Mutating a minibinder against an Aspergillus jacalin-type lectin domain

The binder covers a patch made mostly of loops, with a few strand residues, on a jacalin-type lectin domain-containing protein from Aspergillus. The patch mixes charged and aromatic side chains with exposed backbone.

Target sequence: MPIRIPQYADIHTPSAPTSRTETYGRNTGTPFSIYPDHDATTVKTLEIWEGRASGDSAGLWVIKGLRITWFNDQRKQLYNHPQDGDQLKILTFATNETMTECSIRAAWRVDRIEIVTSRGQHLVAGGEGGTPYRNVARGSLVGYTGSAGWEVDNISVLYR

Starting binder, 80 residues: EADLKLYEDALRNVKAMTSRQADEMMARVQGDAHESLTRSDRAEVRRRSGEKSARSGGPGERQMMANYIQAAIEVAREKQ

Folding the sequences together gives this model.
């Protein structure tokens, strides 16, 4: 547990509240949380594995896993079922670069994550299944919560 | 407003659908719920769906889909 010694700037600087979207995807799987241990940091590098769904979802291209490195260099990952053919998509935020658009496709799982940044970067991972939820978040990406089995079953976006 | 006819048709047919049909049907049902129910009501649908699946003691995927659709019907009817 960090020990904070109060300083004038810390006392008078409001914490940016972290927002959380509603949850997209089916209500199953093992809960996961990928967010920093310290509230003052945001995502530097987002890595997303995408690939073929398993089970009754045969043929869909979906989200398989996530890895995040924050600006404080902490790193966390969820990638339960690596398979041959999975692809990795990567988005690295510059300092002060934000999401201007953040969209999720999901129904019975998380099918797709799409992010457009303030510098014009465009991350697209996953496929065309599910239903689109557009513009669910904007600002600085903090992390994700959700539930997963072999794939990511549901997800909420944490942002500031 | 929730498309109860869509939900009722989906519930009737979900266990006989192919995997692709079921995936497309769930996208339509969950998409309609997103457009027609409040965030609070959608959260209640998720809660009831989970409760129904827990009572079933490890239901198969099609029964989990049915449980979601039934929860959506219940919440939509109560909020009319």
């Amino acid at each position: 547990m960090p020990i904070r010694i109060p300083q004038y700037a810390d006392i008078h600087t409001p914490s940016a509240p972290t927002s959380r979207t509603e949850t997209y995807g089916r209500n199953t799987g093992t809960p996961f949380s990928i967010y920093p241990d310290h509230d003052a940091t945001t995502v530097k590098t987002l890595e997303i594995w995408e690939g073929r769904a398993s089970g009754d979802s045969a043929g869909l291209w979906v989200i398989k896993g996530l890895r995040i490195t924050w600006f404080n260099d902490q790193r966390k990952q969820l990638y339960n079922h690596p398979q041959d053919g999975d692809q990795l998509k990567i988005l690295t935020f510059a300092t002060n670069e934000t999401m201007t658009e953040c969209s999720i496709r999901a129904a019975w799982r998380v099918d797709r994550i799409e992010i457009v940044t303030s510098r014009g970067q465009h991350l697209v991972a996953g496929g065309e299944g599910g239903t689109p939820y557009r513009n669910v978040a904007r600002g600085s990406l903090v992390g994700y919560t959700g539930s997963a089995g072999w794939e990511v079953d549901n997800i909420s976006v944490l942002y500031r | 407003e929730a498309d109860l006819k869509l939900y009722e048709d989906a519930l009737r047919n979900v266990k006989a659908m192919t995997s692709r049909q079921a995936d497309e049907m769930m996208a339509r049902v969950q998409g309609d719920a997103h457009e027609s129910l409040t965030r609070s009501d959608r959260a209640e649908v998720r809660r009831r769906s989970g409760e129904k699946s827990a009572r079933s003691g490890g239901p198969g995927e099609r029964q989990m889909m049915a449980n979601y659709i039934q929860a959506a019907i219940e919440v939509a009817r109560e909020k009319q």

Binder helix 2 runs past the target's Asp56, Ala107, Trp108, Gly130 and Tyr133. Helix 3 follows the target loop from Arg20 to Asn27, and helix 4 meets Arg26, Thr28 and Trp108. Every structure and outcome here is a computed prediction, not an experimental measurement. Each design adds mutations to the incumbent, the best binder so far.

The first design combines G31E and M65I and ranks far worse than the start, with no reliable pose. Binder Gly31 grazes the target's Thr131 and Tyr133, while binder Met65 rests on Trp108. Glutamate may crowd the first site, or branched isoleucine may fit the second poorly.

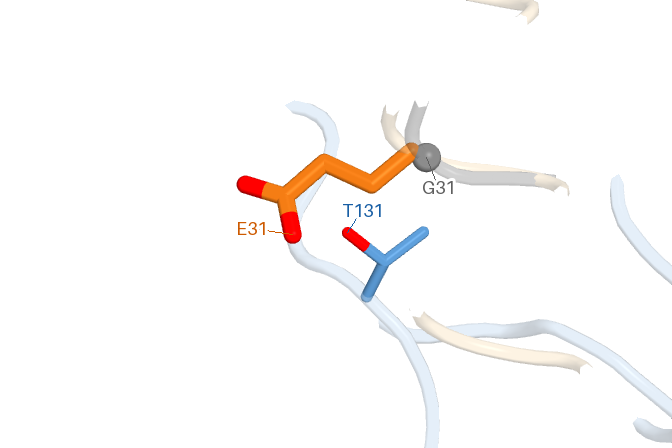
G31E overlaid on the earlier pose near target Thr131, with the old side chain gray, the new one orange and target residues blue. Each close-up shows one of several predicted models, with close polar atoms joined by dashes; a bond that most other predictions lack is treated as absent in the text.

With R39Q, predicted binding is greatly reduced. Arg39, on binder helix 3, hydrogen-bonds to the backbone of target Arg20 and lies against Glu22. The glutamine variant has no dependable placement, perhaps because a shorter, neutral side chain cannot maintain those contacts.

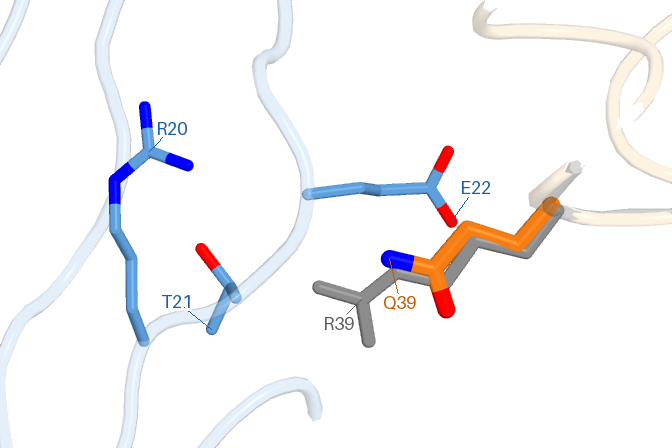
R39Q superimposed on the earlier pose, beside target Arg20, Thr21 and Glu22.

A27P with R39Y is far inferior by the score, and its pose is uncertain. Binder Ala27 sits against target Gly130, and proline there could distort helix 2. The design also gives up Arg39, so the blame cannot be assigned.

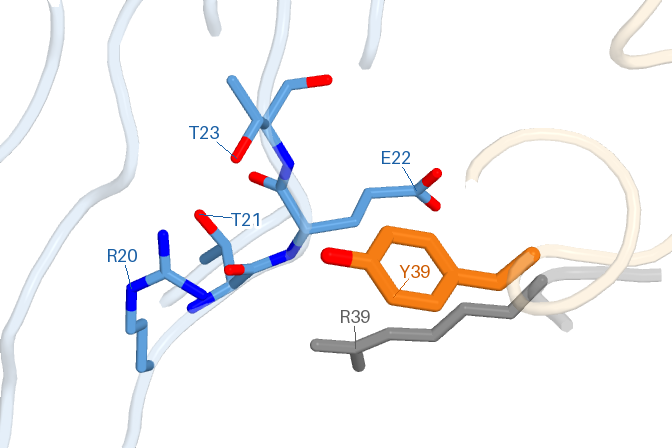
R39Y overlaid on the earlier pose, along target Arg20 to Thr23.

Pairing R39Y with Y68H is predicted to impair binding. Binder Tyr39 still lies against target Glu22 but lacks arginine's hydrogen bond to the Arg20 backbone. On helix 4, His68 presses on target Trp108, which Tyr68 only brushes. The lost bond is a plausible cost, though both mutations may contribute.

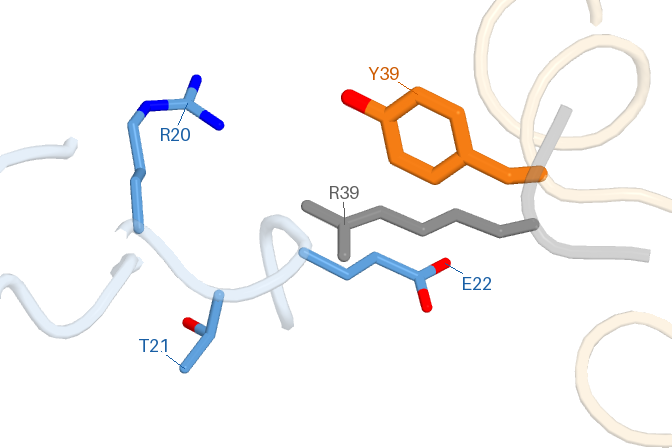
R39Y beside target Arg20, Thr21 and Glu22.

R20K leaves predicted binding essentially unchanged. Neither arginine nor lysine at this position on binder helix 2 makes a lasting target contact, and the charge is conserved. The start remains the incumbent.

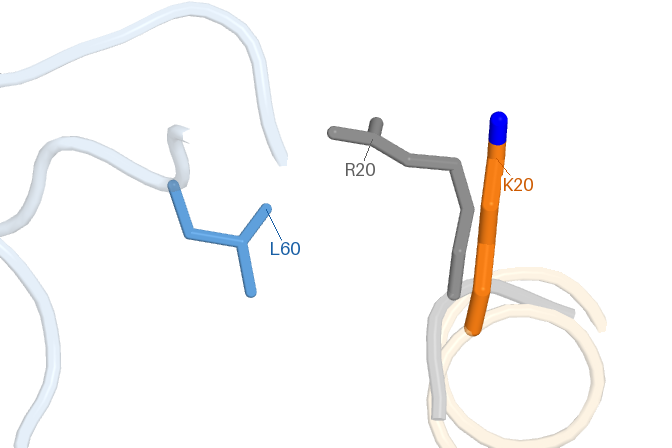
R20K with target Leu60.

Q30S ranks far worse and yields no trustworthy pose. Gln30, on binder helix 2, lies against target Ala107 and hydrogen-bonds to its backbone. Serine is probably too short to fill that space.

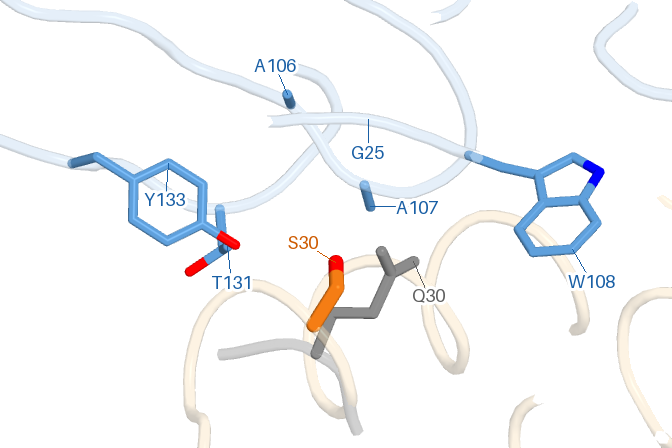
Q30S superimposed on the earlier pose, near target Ala107, Trp108 and Tyr133.

Q30M is predicted to improve binding. Methionine gives up the hydrogen bond but keeps the contact with target Ala107 and adds one with Trp108. Taken with the serine result, this suggests that reach and nonpolar packing matter more here than the bond. This design becomes the incumbent.

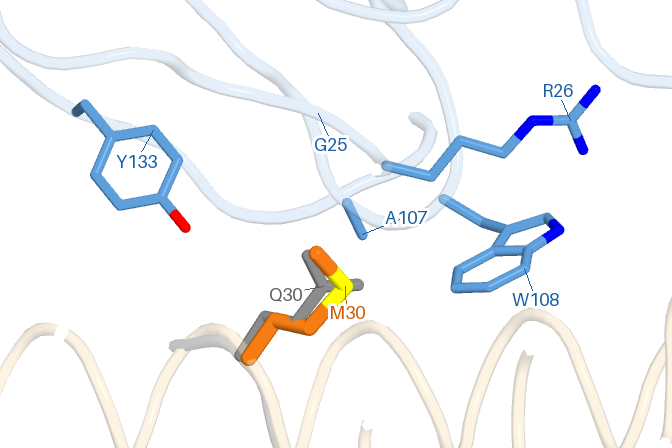
Q30M beside target Ala107, Trp108 and Tyr133.

Together, S49A and S56Q are superior by the score, and both are carried forward. Neither serine on binder helix 3 holds a target contact; afterward, Ala49 just brushes target Asn27 and Gln56 stays clear. The contacts explain little. Both replacements favor a helix more than serine does, which may help, but neither can be credited alone.

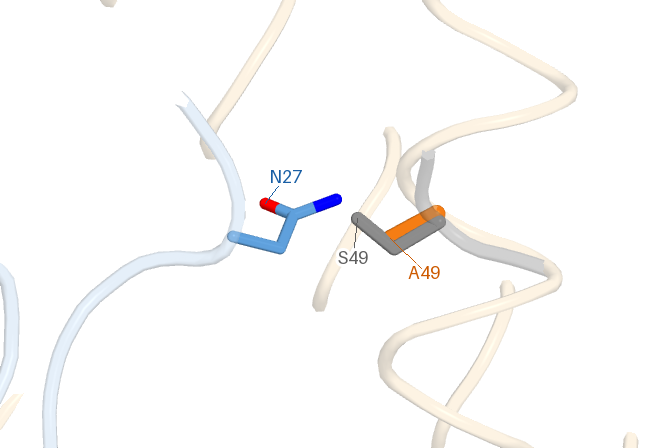
S49A next to target Asn27.

Predicted binding falls sharply with R46A and R62N, and the binder cannot be placed with confidence. Binder Arg46 lies against target Thr23 and Asn27 and hydrogen-bonds to the backbone of Gly25 and Arg26, whereas binder Arg62 only skims Asp56. Losing the Arg46 side chain is the likelier cause, though it is not tested separately.

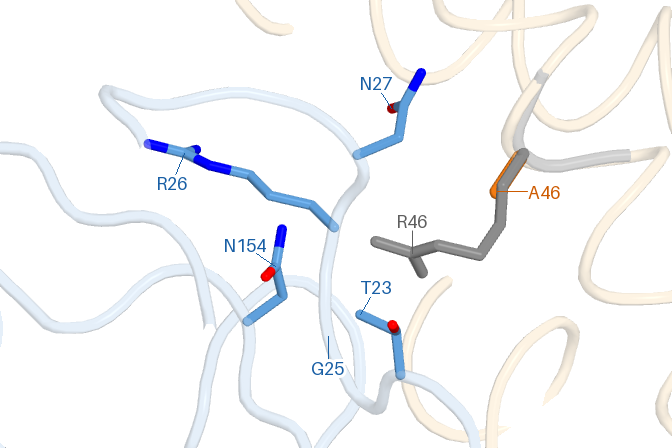
R46A overlaid on the earlier pose, near target Thr23, Gly25, Arg26 and Asn27.

The design with D23E ranks worse. In the incumbent, binder Asp23 touches target Leu60 and forms a salt bridge with Arg109. Glutamate keeps both and reaches Trp108, and new hydrogen bonds appear to target Thr21, Glu22 and Thr131. However, binder Arg46 loses its bonds to the Gly25 and Arg26 backbone, and binder Met64 leaves Thr28. The longer side chain may shift the binder at a net cost.

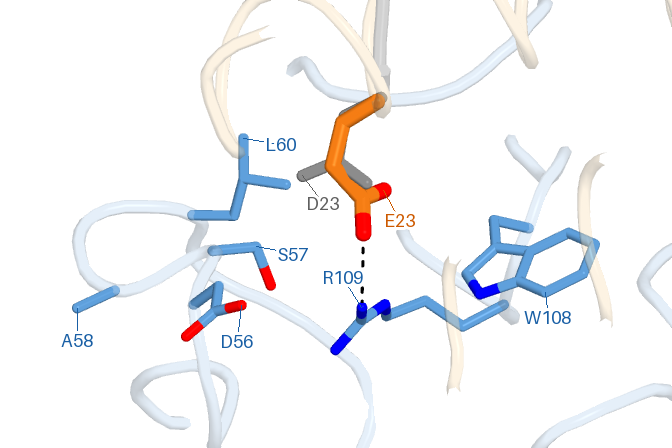
D23E among target Asp56, Leu60, Trp108 and Arg109.

G31L with R39K is predicted to impair binding severely, leaving no reliable pose. Leucine adds bulk where binder Gly31 sits close to target Thr131 and Tyr133. Lysine keeps the charge of binder Arg39 but lacks its broad, hydrogen-bonding guanidinium group. Either could be responsible.

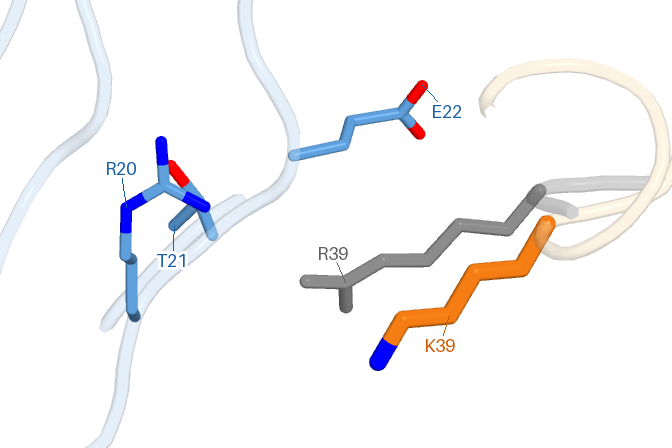
R39K superimposed on the earlier pose, beside target Arg20, Thr21 and Glu22.

With M64E, predicted binding is improved. Met64, on binder helix 4, lies against target Thr28 and Trp108. Glutamate preserves both contacts and adds a hydrogen bond to Thr28, so its carbon stem and polar tip both appear useful. The mutation joins the incumbent.

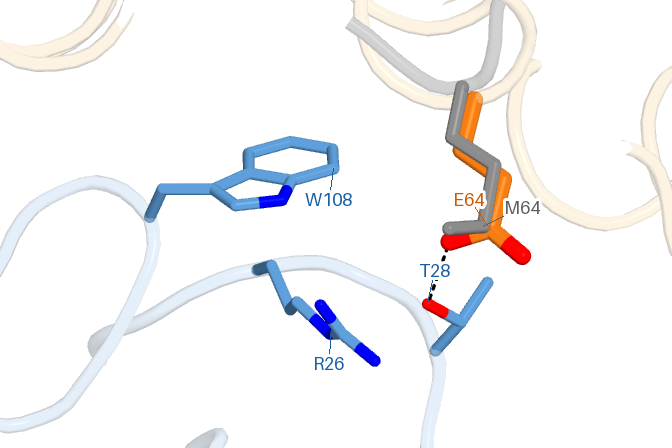
M64E with target Arg26, Thr28 and Trp108.

Y68E, one helical turn along, is far inferior by the score and has no dependable pose. Binder Tyr68 rests on target Trp108 in the incumbent. Replacing its ring with a carboxylate probably removes useful packing and puts charge against the tryptophan.

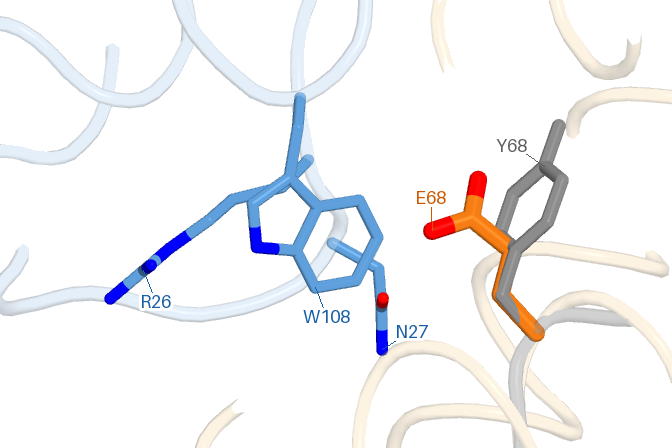
Y68E overlaid on the earlier pose, near target Arg26, Asn27 and Trp108.

On its own, R39Y ranks worse. Tyrosine again keeps the contact with target Glu22 and loses the bond to the Arg20 backbone; elsewhere, binder Ser19 parts from target Asp56. The ring may preserve enough packing to hold a pose, unlike glutamine. This milder loss also suggests that proline contributes to the steep drop with A27P and R39Y, although the incumbent has since changed.

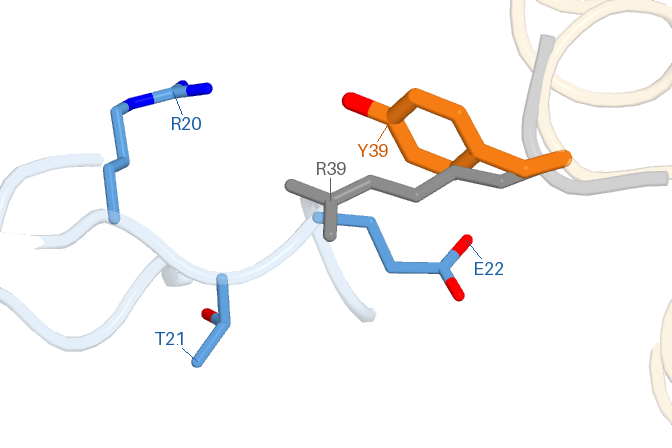
R39Y as a single mutation, with target Arg20, Thr21 and Glu22.

G50L scores about level with the incumbent. Leucine on binder helix 3 settles against target Asn27, which glycine only grazes, and binder Arg46 gains hydrogen bonds to Asn27 and the Thr23 backbone. The added contacts bring no clear predicted benefit, and the mutation is not kept.

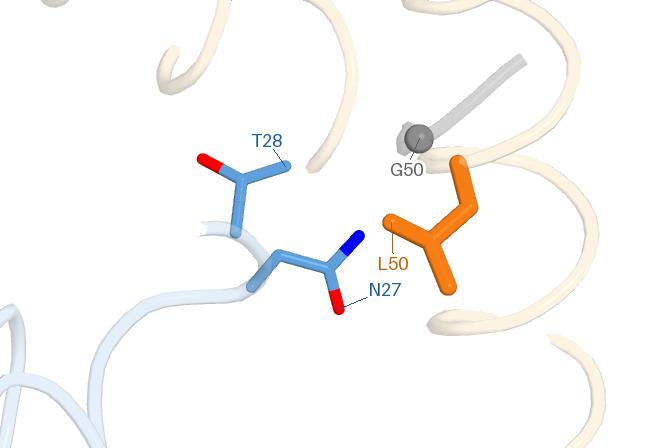
G50L beside target Asn27 and Thr28.

S19P makes no appreciable difference to predicted binding. Binder Ser19 touches target Asp56 and hydrogen-bonds to its backbone, and proline does neither. Binder Glu61 also moves away from the like charge of Asp56, which might offset the loss. Proline may be tolerated because it lies near the start of helix 2, but Ser19 stays.

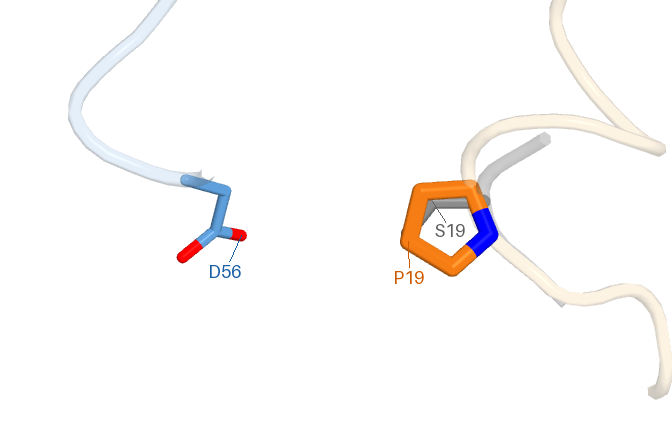
S19P near target Asp56.

For M65P, predicted binding is greatly reduced and the pose is uncertain. Proline removes the methionine that lies on target Trp108. It also cannot donate a backbone hydrogen bond, so it probably disturbs binder helix 4 as well.

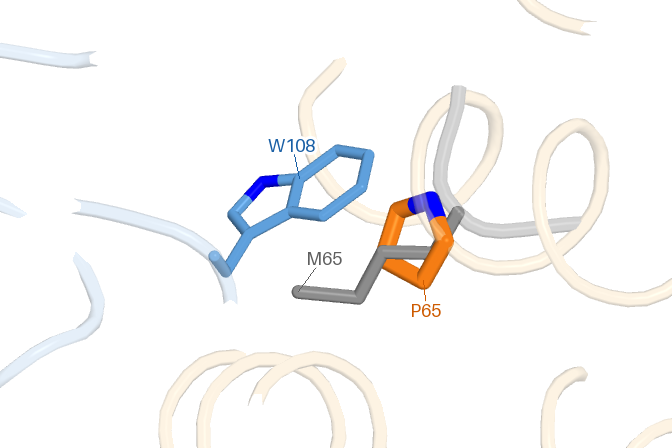
M65P superimposed on the earlier pose, beside target Trp108.

E61F with M65L ranks far worse, without a convincing placement. Binder Glu61 forms a salt bridge with target Arg26 and both touches and hydrogen-bonds to Trp108. Phenylalanine can make neither polar interaction, while leucine reshapes the packing of binder residue 65 on Trp108. The two effects cannot be separated.

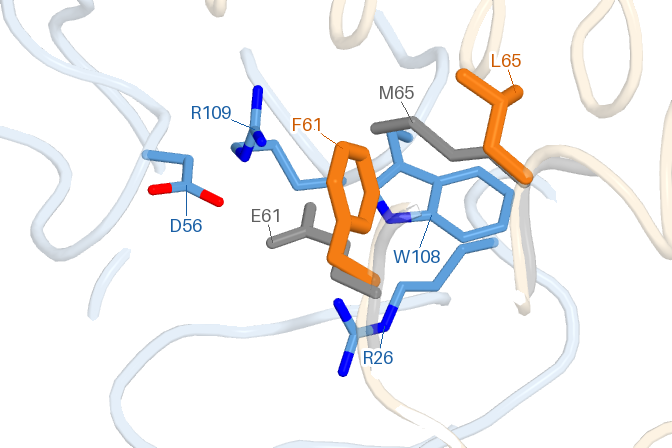
E61F and M65L overlaid on the earlier pose, with target Arg26, Asp56, Trp108 and Arg109.

R42S is predicted to impair binding greatly, and no reliable pose emerges. Arg42, on binder helix 3, forms a salt bridge with target Glu22. Serine has neither the charge nor the reach for it, which suggests that this pairing helps anchor the helix.

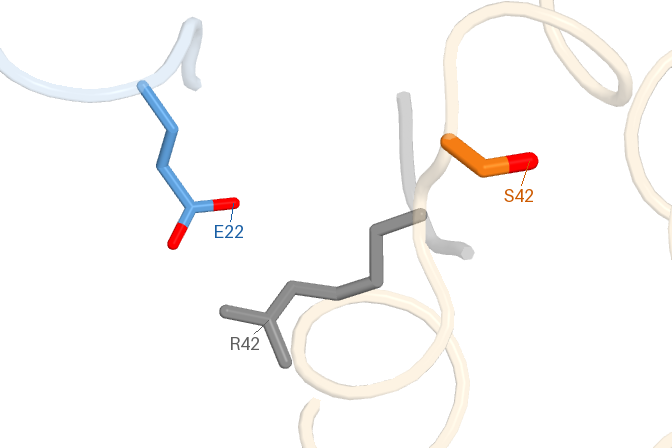
R42S superimposed on the earlier pose, beside target Glu22.

The best design overall carries Q30M, S49A, S56Q and M64E. It ranks far better than the start, and its interface is predicted with confidence.

Final binder: EADLKLYEDALRNVKAMTSRQADEMMARVMGDAHESLTRSDRAEVRRRAGEKSARQGGPGERQEMANYIQAAIEVAREKQ

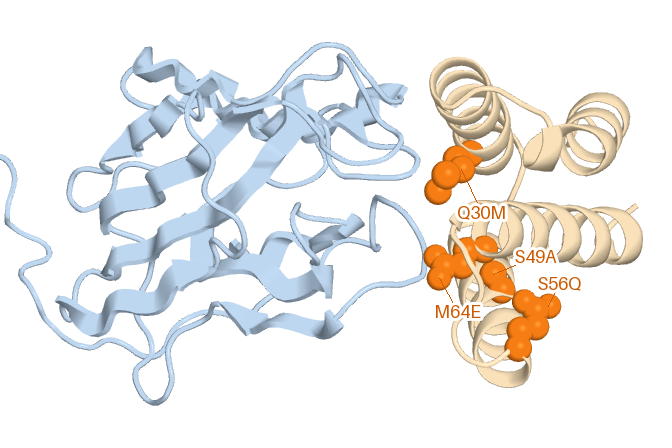
The whole final complex, with the target pale blue, the binder pale orange and side chains that differ from the start as orange spheres.

The predictions favor a binder that surrounds target Trp108 with long or aromatic side chains: Met26 and Met30 from helix 2, and Met65 and Tyr68 from helix 4. They favor acids where a polar partner is within reach, with binder Glu61 meeting target Arg26 and Trp108, Glu64 meeting Thr28, and the shorter Asp23 meeting Arg109. Along the target loop from Arg20 to Asn27, they favor arginines at binder positions 39, 42 and 46, which pair with Glu22 or hydrogen-bond to exposed backbone. The evidence is most direct for 39 and 42.

Binder positions 19, 20 and 50 tolerate the replacements tried. Small residues look safest at 27 and 31, facing target Gly130, Thr131 and Tyr133, though that rests on paired mutations. The predictions argue against shortening binder residue 30, lengthening Asp23, putting an acid at 68, placing proline within a contacting helix, or giving up the arginines along the target loop.